The target was a FeoA-like domain-containing protein of ferrous iron transport from an unclassified Candidatus Epulonipiscium. Its site comprised several strands, an adjoining loop and a partly hydrophobic helical surface.

The target sequence, possibly a single domain of the protein, was: MQLLEANERVNYRVKSVVGTEEIKSFLSTLGCYENKEIVVLKKTKSNYIVGINGVRYGIDVDIATAIEVI

The starting binder was a 125-residue nanobody: QVQLQESGGGLVQPGGSLRLSCAASGLTFSIKSMGWFRQAPGKEREFVAMIFWRSGLTDYADSVKGRFTISRDNGKNTVYLQMDSLKPEDTAVYYCAASIRRIPAIEDPSWYNSWGQGTQVTVSS

Predicted structure:
Amino acid sequence: MQLLEANERVNYRVKSVVGTEEIKSFLSTLGCYENKEIVVLKKTKSNYIVGINGVRYGIDVDIATAIEVI
Amino acid sequence: QVQLQESGGGLVQPGGSLRLSCAASGLTFSIKSMGWFRQAPGKEREFVAMIFWRSGLTDYADSVKGRFTISRDNGKNTVYLQMDSLKPEDTAVYYCAASIRRIPAIEDPSWYNSWGQGTQVTVSS
Repeated sequence: MQLLEANERVNYRVKSVVGTEEIKSFLSTLGCYENKEIVVLKKTKSNYIVGINGVRYGIDVDIATAIEVI
Repeated sequence: QVQLQESGGGLVQPGGSLRLSCAASGLTFSIKSMGWFRQAPGKEREFVAMIFWRSGLTDYADSVKGRFTISRDNGKNTVYLQMDSLKPEDTAVYYCAASIRRIPAIEDPSWYNSWGQGTQVTVSS
């Protein structure tokens, strides 16, 4: 499922990151790639706060749609 | 280029309140988020609160949750920090910060692009 549909404060695993190579490469540097854990801490229609490797990042909805989880 | 100016610091008794303001000027259309950090003597600058400029989504350090409230004025390019139930451990220089980054690491000062000069908050009996 897409990260947009994830429940808050539940750990998921990244299934894939779709989008431009720039987005994929940048998210990979944060630890956001296949089989890595991710959690949505807060979400709105346009912004998300996510946890990756214990670090809280702010992302927009366009980035959130690029992240698929299981 | 974004310039930030804090105001509203001062001396207050424990349990009191203060409201900090931070006015942004310059290339303010590039701002994605703004926040507050604080630095006590002999300590590193620590995250207090942040707000996403467009959505209004906020986040807080655990030590201030329930006591501090960050807000913004859409028409004035200004962010506020309402500090209630102040404690002596809140004594610090408070810095306003702004980020133009699309994906900021919220608590990390190195991910913020612009800083004010700071305003002193002292909580003492």

Numbering was sequential along each chain and followed no antibody scheme. All structures and changes in binding came from prediction, not experiment. Each step modified the reference, the best design so far, which was initially the starting nanobody.

L57N+T58S+R102F+I103V was predicted to be unfavorable for binding. In the reference, CDR3 residue R102 formed salt bridges with target D60 and D62, while I103 lay against target F26, Y57, I59 and I63. Lost charge and a smaller hydrophobic side chain may both have mattered, but the variant could not be placed reliably.

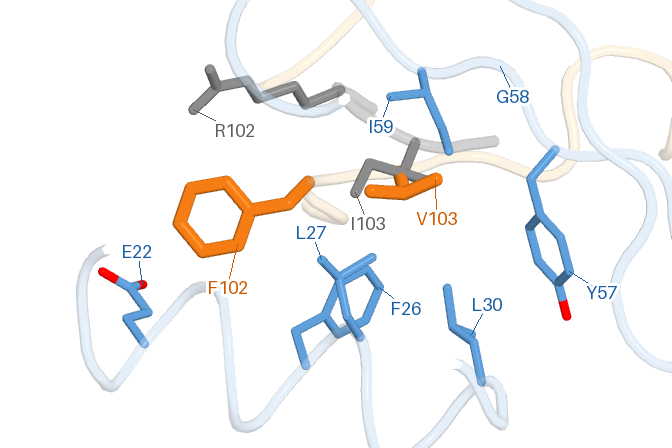
I103V and R102F near target F26, Y57 and I59, with old side chains gray, new ones orange and target residues blue. The close-ups each come from a single predicted structure, whose polar contacts are dashed; the text counts only contacts that most of the models share.

What F52W+T58W+R102V+E107M did to predicted binding was reduce it. It removed the charges with which R102 paired with target D60 and D62, and E107 with target R56, while enlarging two CDR2 residues. Without a dependable model of the complex, the cause remained open.

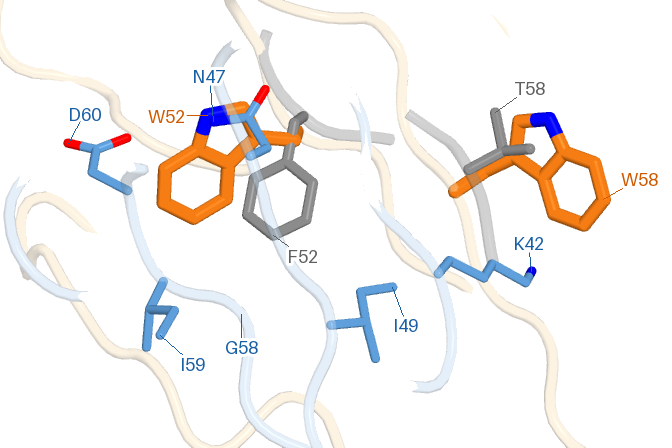
F52W and T58W near target K42, N47, I49 and G58.

Under F52A+S55K+L57V+A105G, predicted affinity fell sharply. Binder F52 and L57 had covered target I49, S55 had hydrogen-bonded to target N47, and A105 had touched target Y57. Shrinking three of these side chains plausibly eroded packing, although the new binding geometry was uncertain.

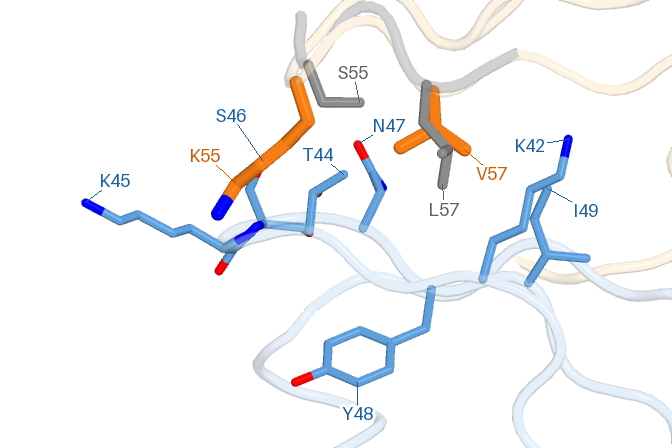
L57V and S55K, overlaid on the earlier design's pose, near target K42, T44, N47 and I49.

Carrying K32R, the modelled complex appeared about as stable as the reference. Neither lysine nor arginine at this CDR1 position made a persistent contact with the target, and the replacement was not kept.

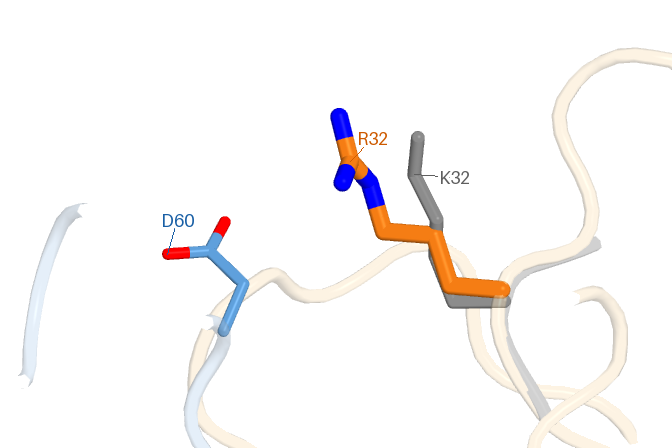
K32R near target D60.

The prediction for T58R was affinity-neutral. This position hydrogen-bonded to target K42 through its backbone, which arginine also did. Binder K65 came near the like charge of target R56 without evident cost, and the reference stood.

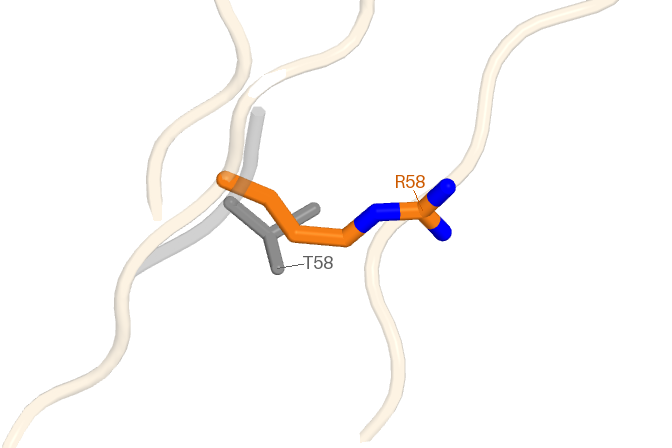
T58R, with no target residue near enough to be shown.

I103L+P104R+A105Y+I106W was computed to be strongly unfavorable. This CDR3 segment had run along a target strand, with backbone hydrogen bonds from P104 to target G58 and from I106 to target R56. Bulkier side chains may have obstructed that pairing, but no trustworthy arrangement emerged to confirm it.

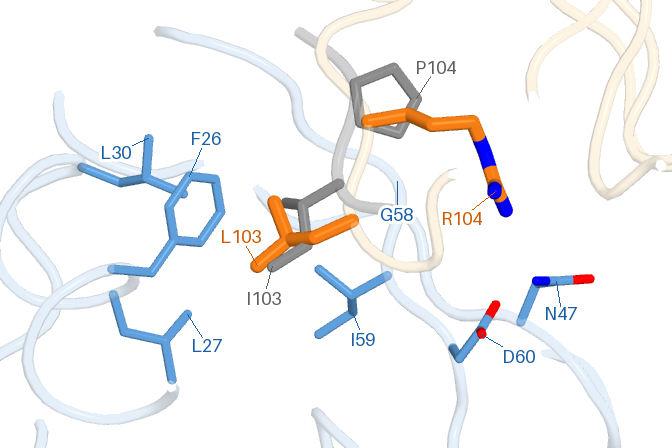
I103L and P104R near target F26, G58, I59 and D60.

The expected effect of F52H was to weaken binding. The phenyl ring had rested against target N47, I49 and G58. Although the variant's placement was unresolved, this single replacement suggested that the smaller, more polar histidine suited that patch less well.

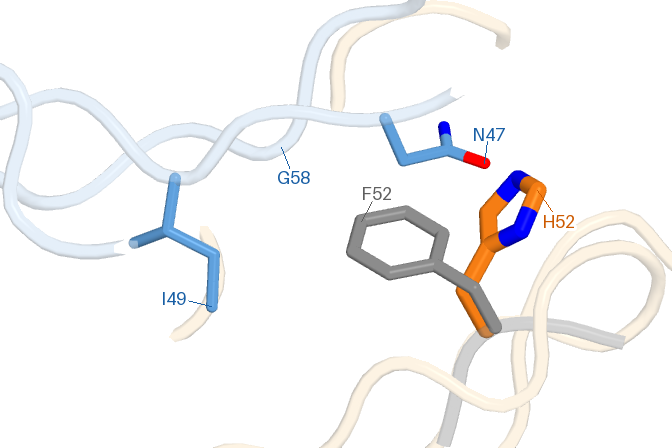
F52H near target N47, I49 and G58.

Under P104V, predicted affinity rose greatly, and the variant became the reference. Valine kept proline's packing and backbone hydrogen bond with target G58, so the contact changes lay elsewhere. Binder R102 exchanged its salt bridge to target D60 for packing and a backbone hydrogen bond, and binder K32 took up a salt bridge there. Binder L57 and I103 lost contact with target Y48 and Y57, respectively. Valine favors extended conformations and lacks proline's ring constraint, which may have let CDR3 pair further along the target strand.

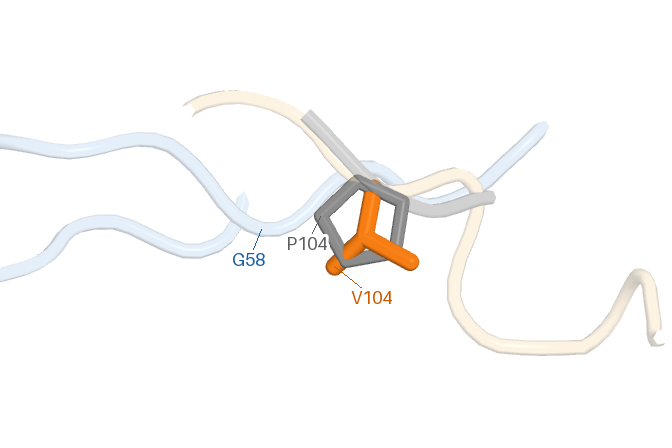
P104V beside target G58.

With F52I+R54N+S55E+L57T, the modelled complex appeared less stable than the new reference. E55 gained hydrogen bonds to the target loop from T44 to S46, but I52 no longer reached target I49 or G58, and T57 lacked leucine's contacts with target T44 and N47. Salt bridges also shifted elsewhere. The added polar bonds apparently did not compensate for thinner packing.

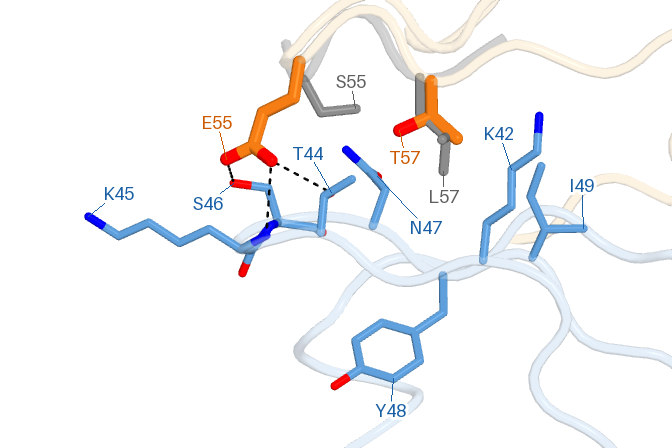
S55E and L57T near target K42, T44, K45, S46 and I49.

V104R was predicted to be strongly affinity-reducing. Arginine kept the backbone bond to target G58 and added a salt bridge to target D60, but lost valine's packing on that glycine. Binder S55 and W111 also stopped packing against target N47 and Y57, respectively. A compact fit seemed to matter more here than an extra charge pair.

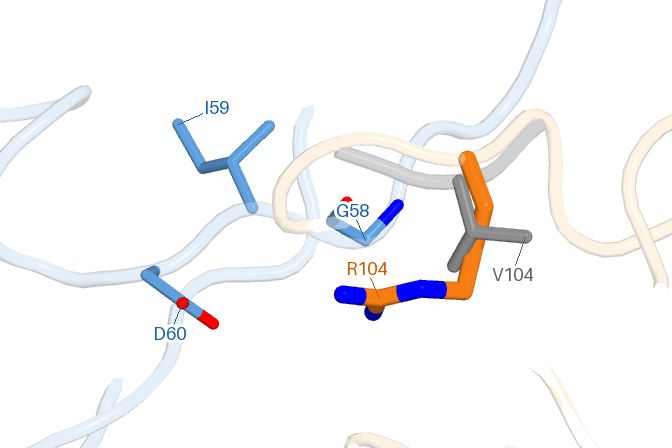
V104R near target G58, I59 and D60.

K32R+W53R+D59L+R102K was favorable in the prediction and was carried forward as the reference. L59 gave up aspartate's salt bridges to target K42 and R56 and lay against target I49 and R56, perhaps providing better nonpolar cover. R32 kept the salt bridge to target D60. K102 kept the backbone bond to target D60 and the bridge to target D62, but lost contact with target I63. Position 53 made no lasting contact in either form. The gain could not be assigned to any one replacement.

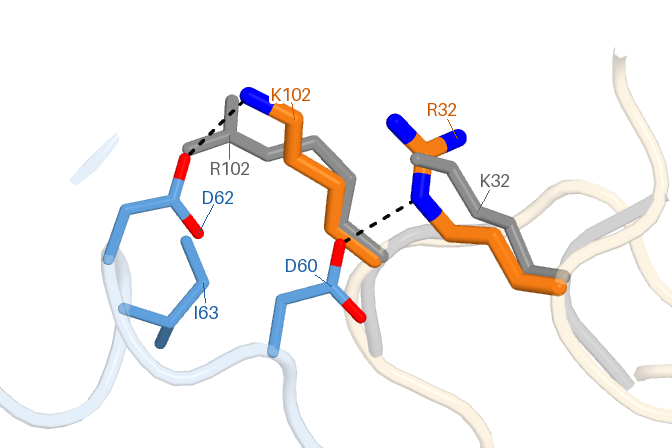
R102K and K32R near target D60, D62 and I63.

What I106E did to modelled binding was reduce it severely. Glutamate preserved the backbone bond to target R56 but lost isoleucine's packing against target I49 and R56, and binder V104 ceased to pack against target G58. Despite the nearby positive charge, this position appeared to need a hydrophobic side chain.

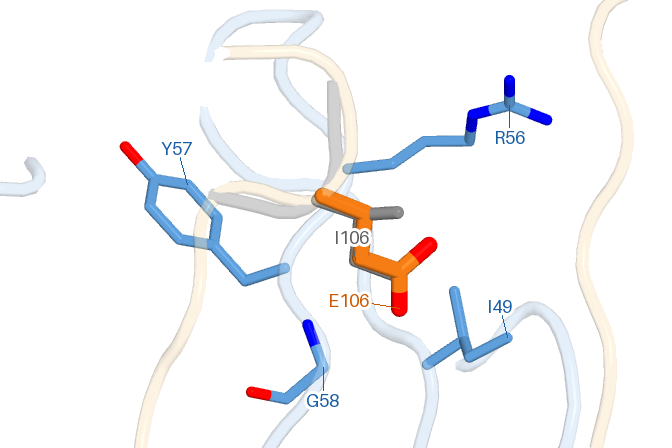
I106E near target I49, R56, Y57 and G58.

Under K102G+I103V+I106Y+D108G, computed affinity dropped steeply. G102 lost the salt bridge to target D62, V103 fell short of target L27, and Y106 lost target I49 and G58. Position 108 had no stable contact before or after. The backbone bonds at 102 and 106 survived, suggesting that strand pairing needed side-chain support, although some CDR2 contacts also disappeared.

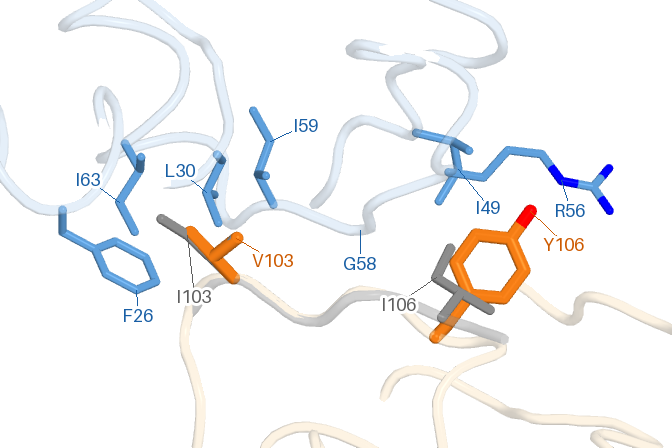
I103V and I106Y near target F26, I49, R56, I59 and I63.

Carrying S55D, the complex was predicted to be about as stable as the reference, which was retained. Aspartate added hydrogen bonds to target T44 and the backbone of target N47. The cost of stripping water from a carboxylate may have offset them.

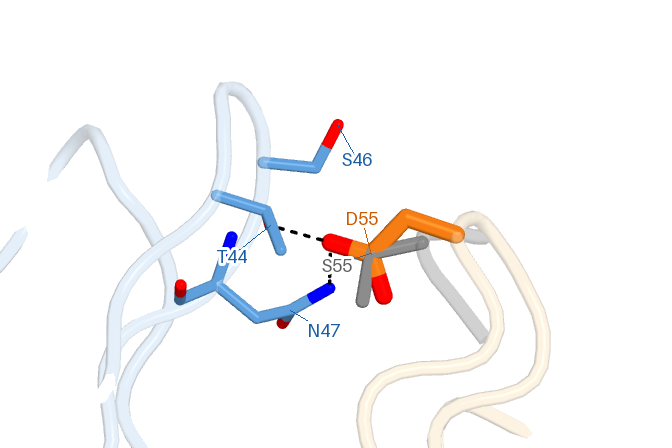
S55D near target T44, S46 and N47.

E107Q was computed to be affinity-neutral and was not adopted. Glutamine only grazed target R56, with which glutamate had formed a salt bridge. That bridge therefore seemed to contribute little, as is common for charge pairs open to water.

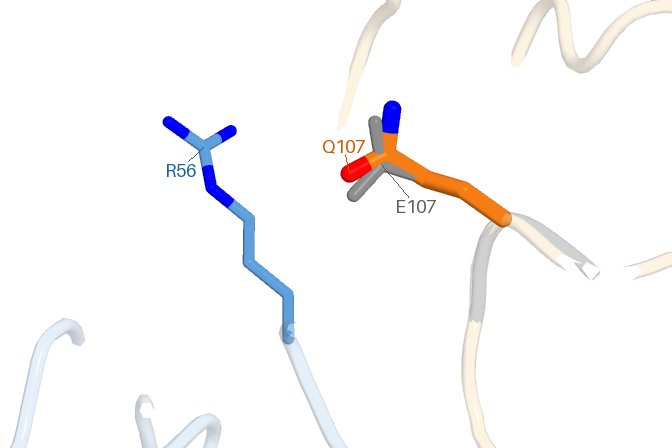
E107Q beside target R56.

L59D+K102G+I103V+V104R was predicted to be highly unfavorable. D59 recovered its salt bridges to target K42 and R56, but G102 lost the bridge to target D62 and V103 lost contact with target L27. V104R, damaging alone in an earlier reference, probably contributed. Here it still packed against target G58, yet binder W111 again lost target Y57, hinting that arginine disturbed the wider loop.

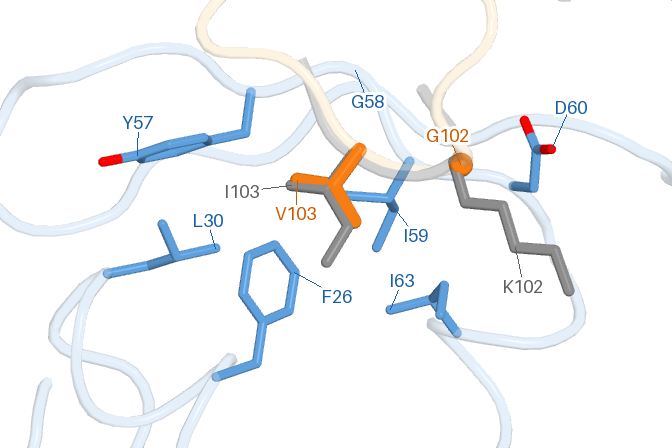
I103V and K102G near target F26, I59, D60 and I63.

R54S did essentially nothing to predicted binding, and the reference stayed. Arginine had only brushed target S46 and N47, whereas serine hydrogen-bonded to the latter. The new bond may merely have replaced one to water.

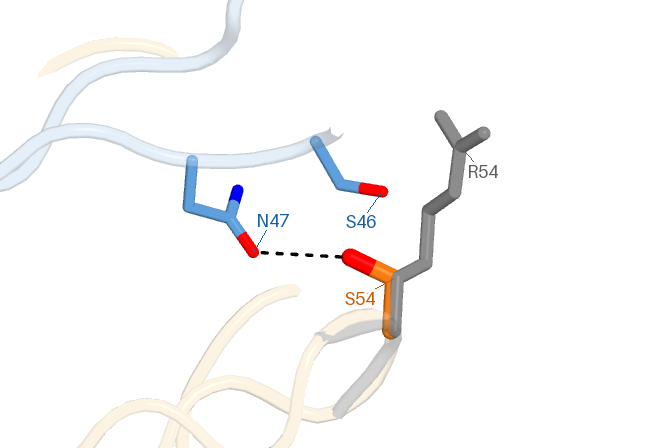
R54S near target S46 and N47.

Under L59R+I103V+I106V+E107R, expected affinity went down markedly. V106 kept its backbone bond but none of isoleucine's packing, R59 lost contact with target R56, and R107 brought a like charge close to that same arginine. V103 traded target L27 for Y57. Reduced packing and repulsion were both plausible causes and could not be separated.

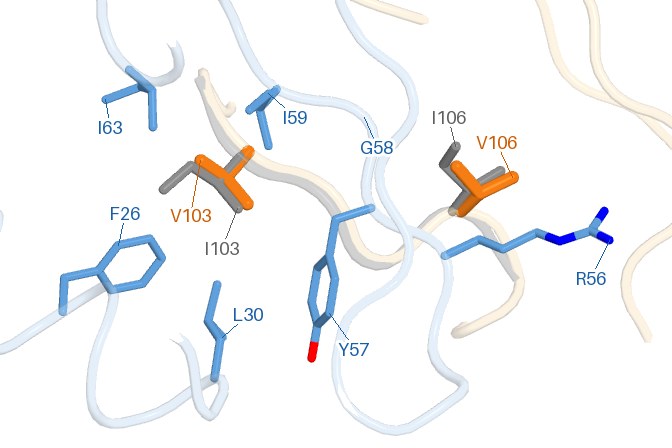
I103V and I106V near target F26, R56, Y57, G58 and I59.

The best design overall carried K32R+W53R+D59L+R102K+P104V. It was predicted to bind far better than the starting nanobody, with a confidently modelled interface.

Its sequence was: QVQLQESGGGLVQPGGSLRLSCAASGLTFSIRSMGWFRQAPGKEREFVAMIFRRSGLTLYADSVKGRFTISRDNGKNTVYLQMDSLKPEDTAVYYCAASIRKIVAIEDPSWYNSWGQGTQVTVSS

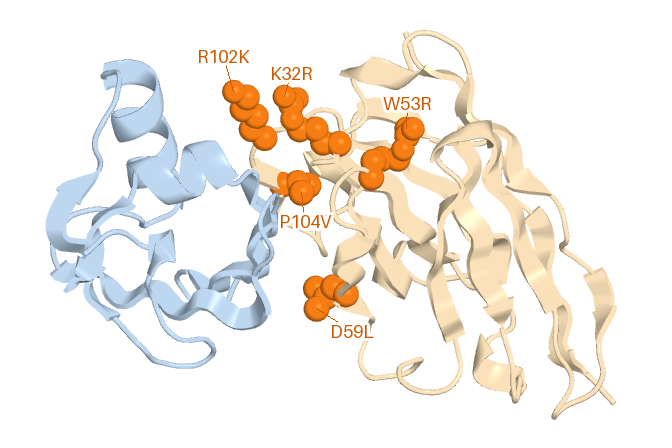
The final complex, with the target pale blue, the binder pale orange and side chains differing from the start as orange spheres.

Taken together, the predictions favored a CDR3 whose backbone at positions 102, 104 and 106 paired with target D60, G58 and R56. Valine at binder position 104 gave the clearest gain, and it was flanked by isoleucines at 103, facing the hydrophobic surface around target F26, and at 106, covering target I49. The preferred design also placed basic residues at 32 and 102 opposite target D60 and D62, and W111 against target F26, L30 and Y57. In CDR2 it presented a nonpolar face of F52, L57 and L59, of which only F52 was tested alone.

The predictions argued against arginine at binder position 104, glutamate at 106, histidine at 52, and combinations that shrank the hydrophobic contacts or removed the positive charge at 102. They were largely indifferent to extra hydrogen bonds from 54 or 55 and to the salt bridge from 107, and so favored close nonpolar packing around a paired backbone over additional polar contacts at the edge.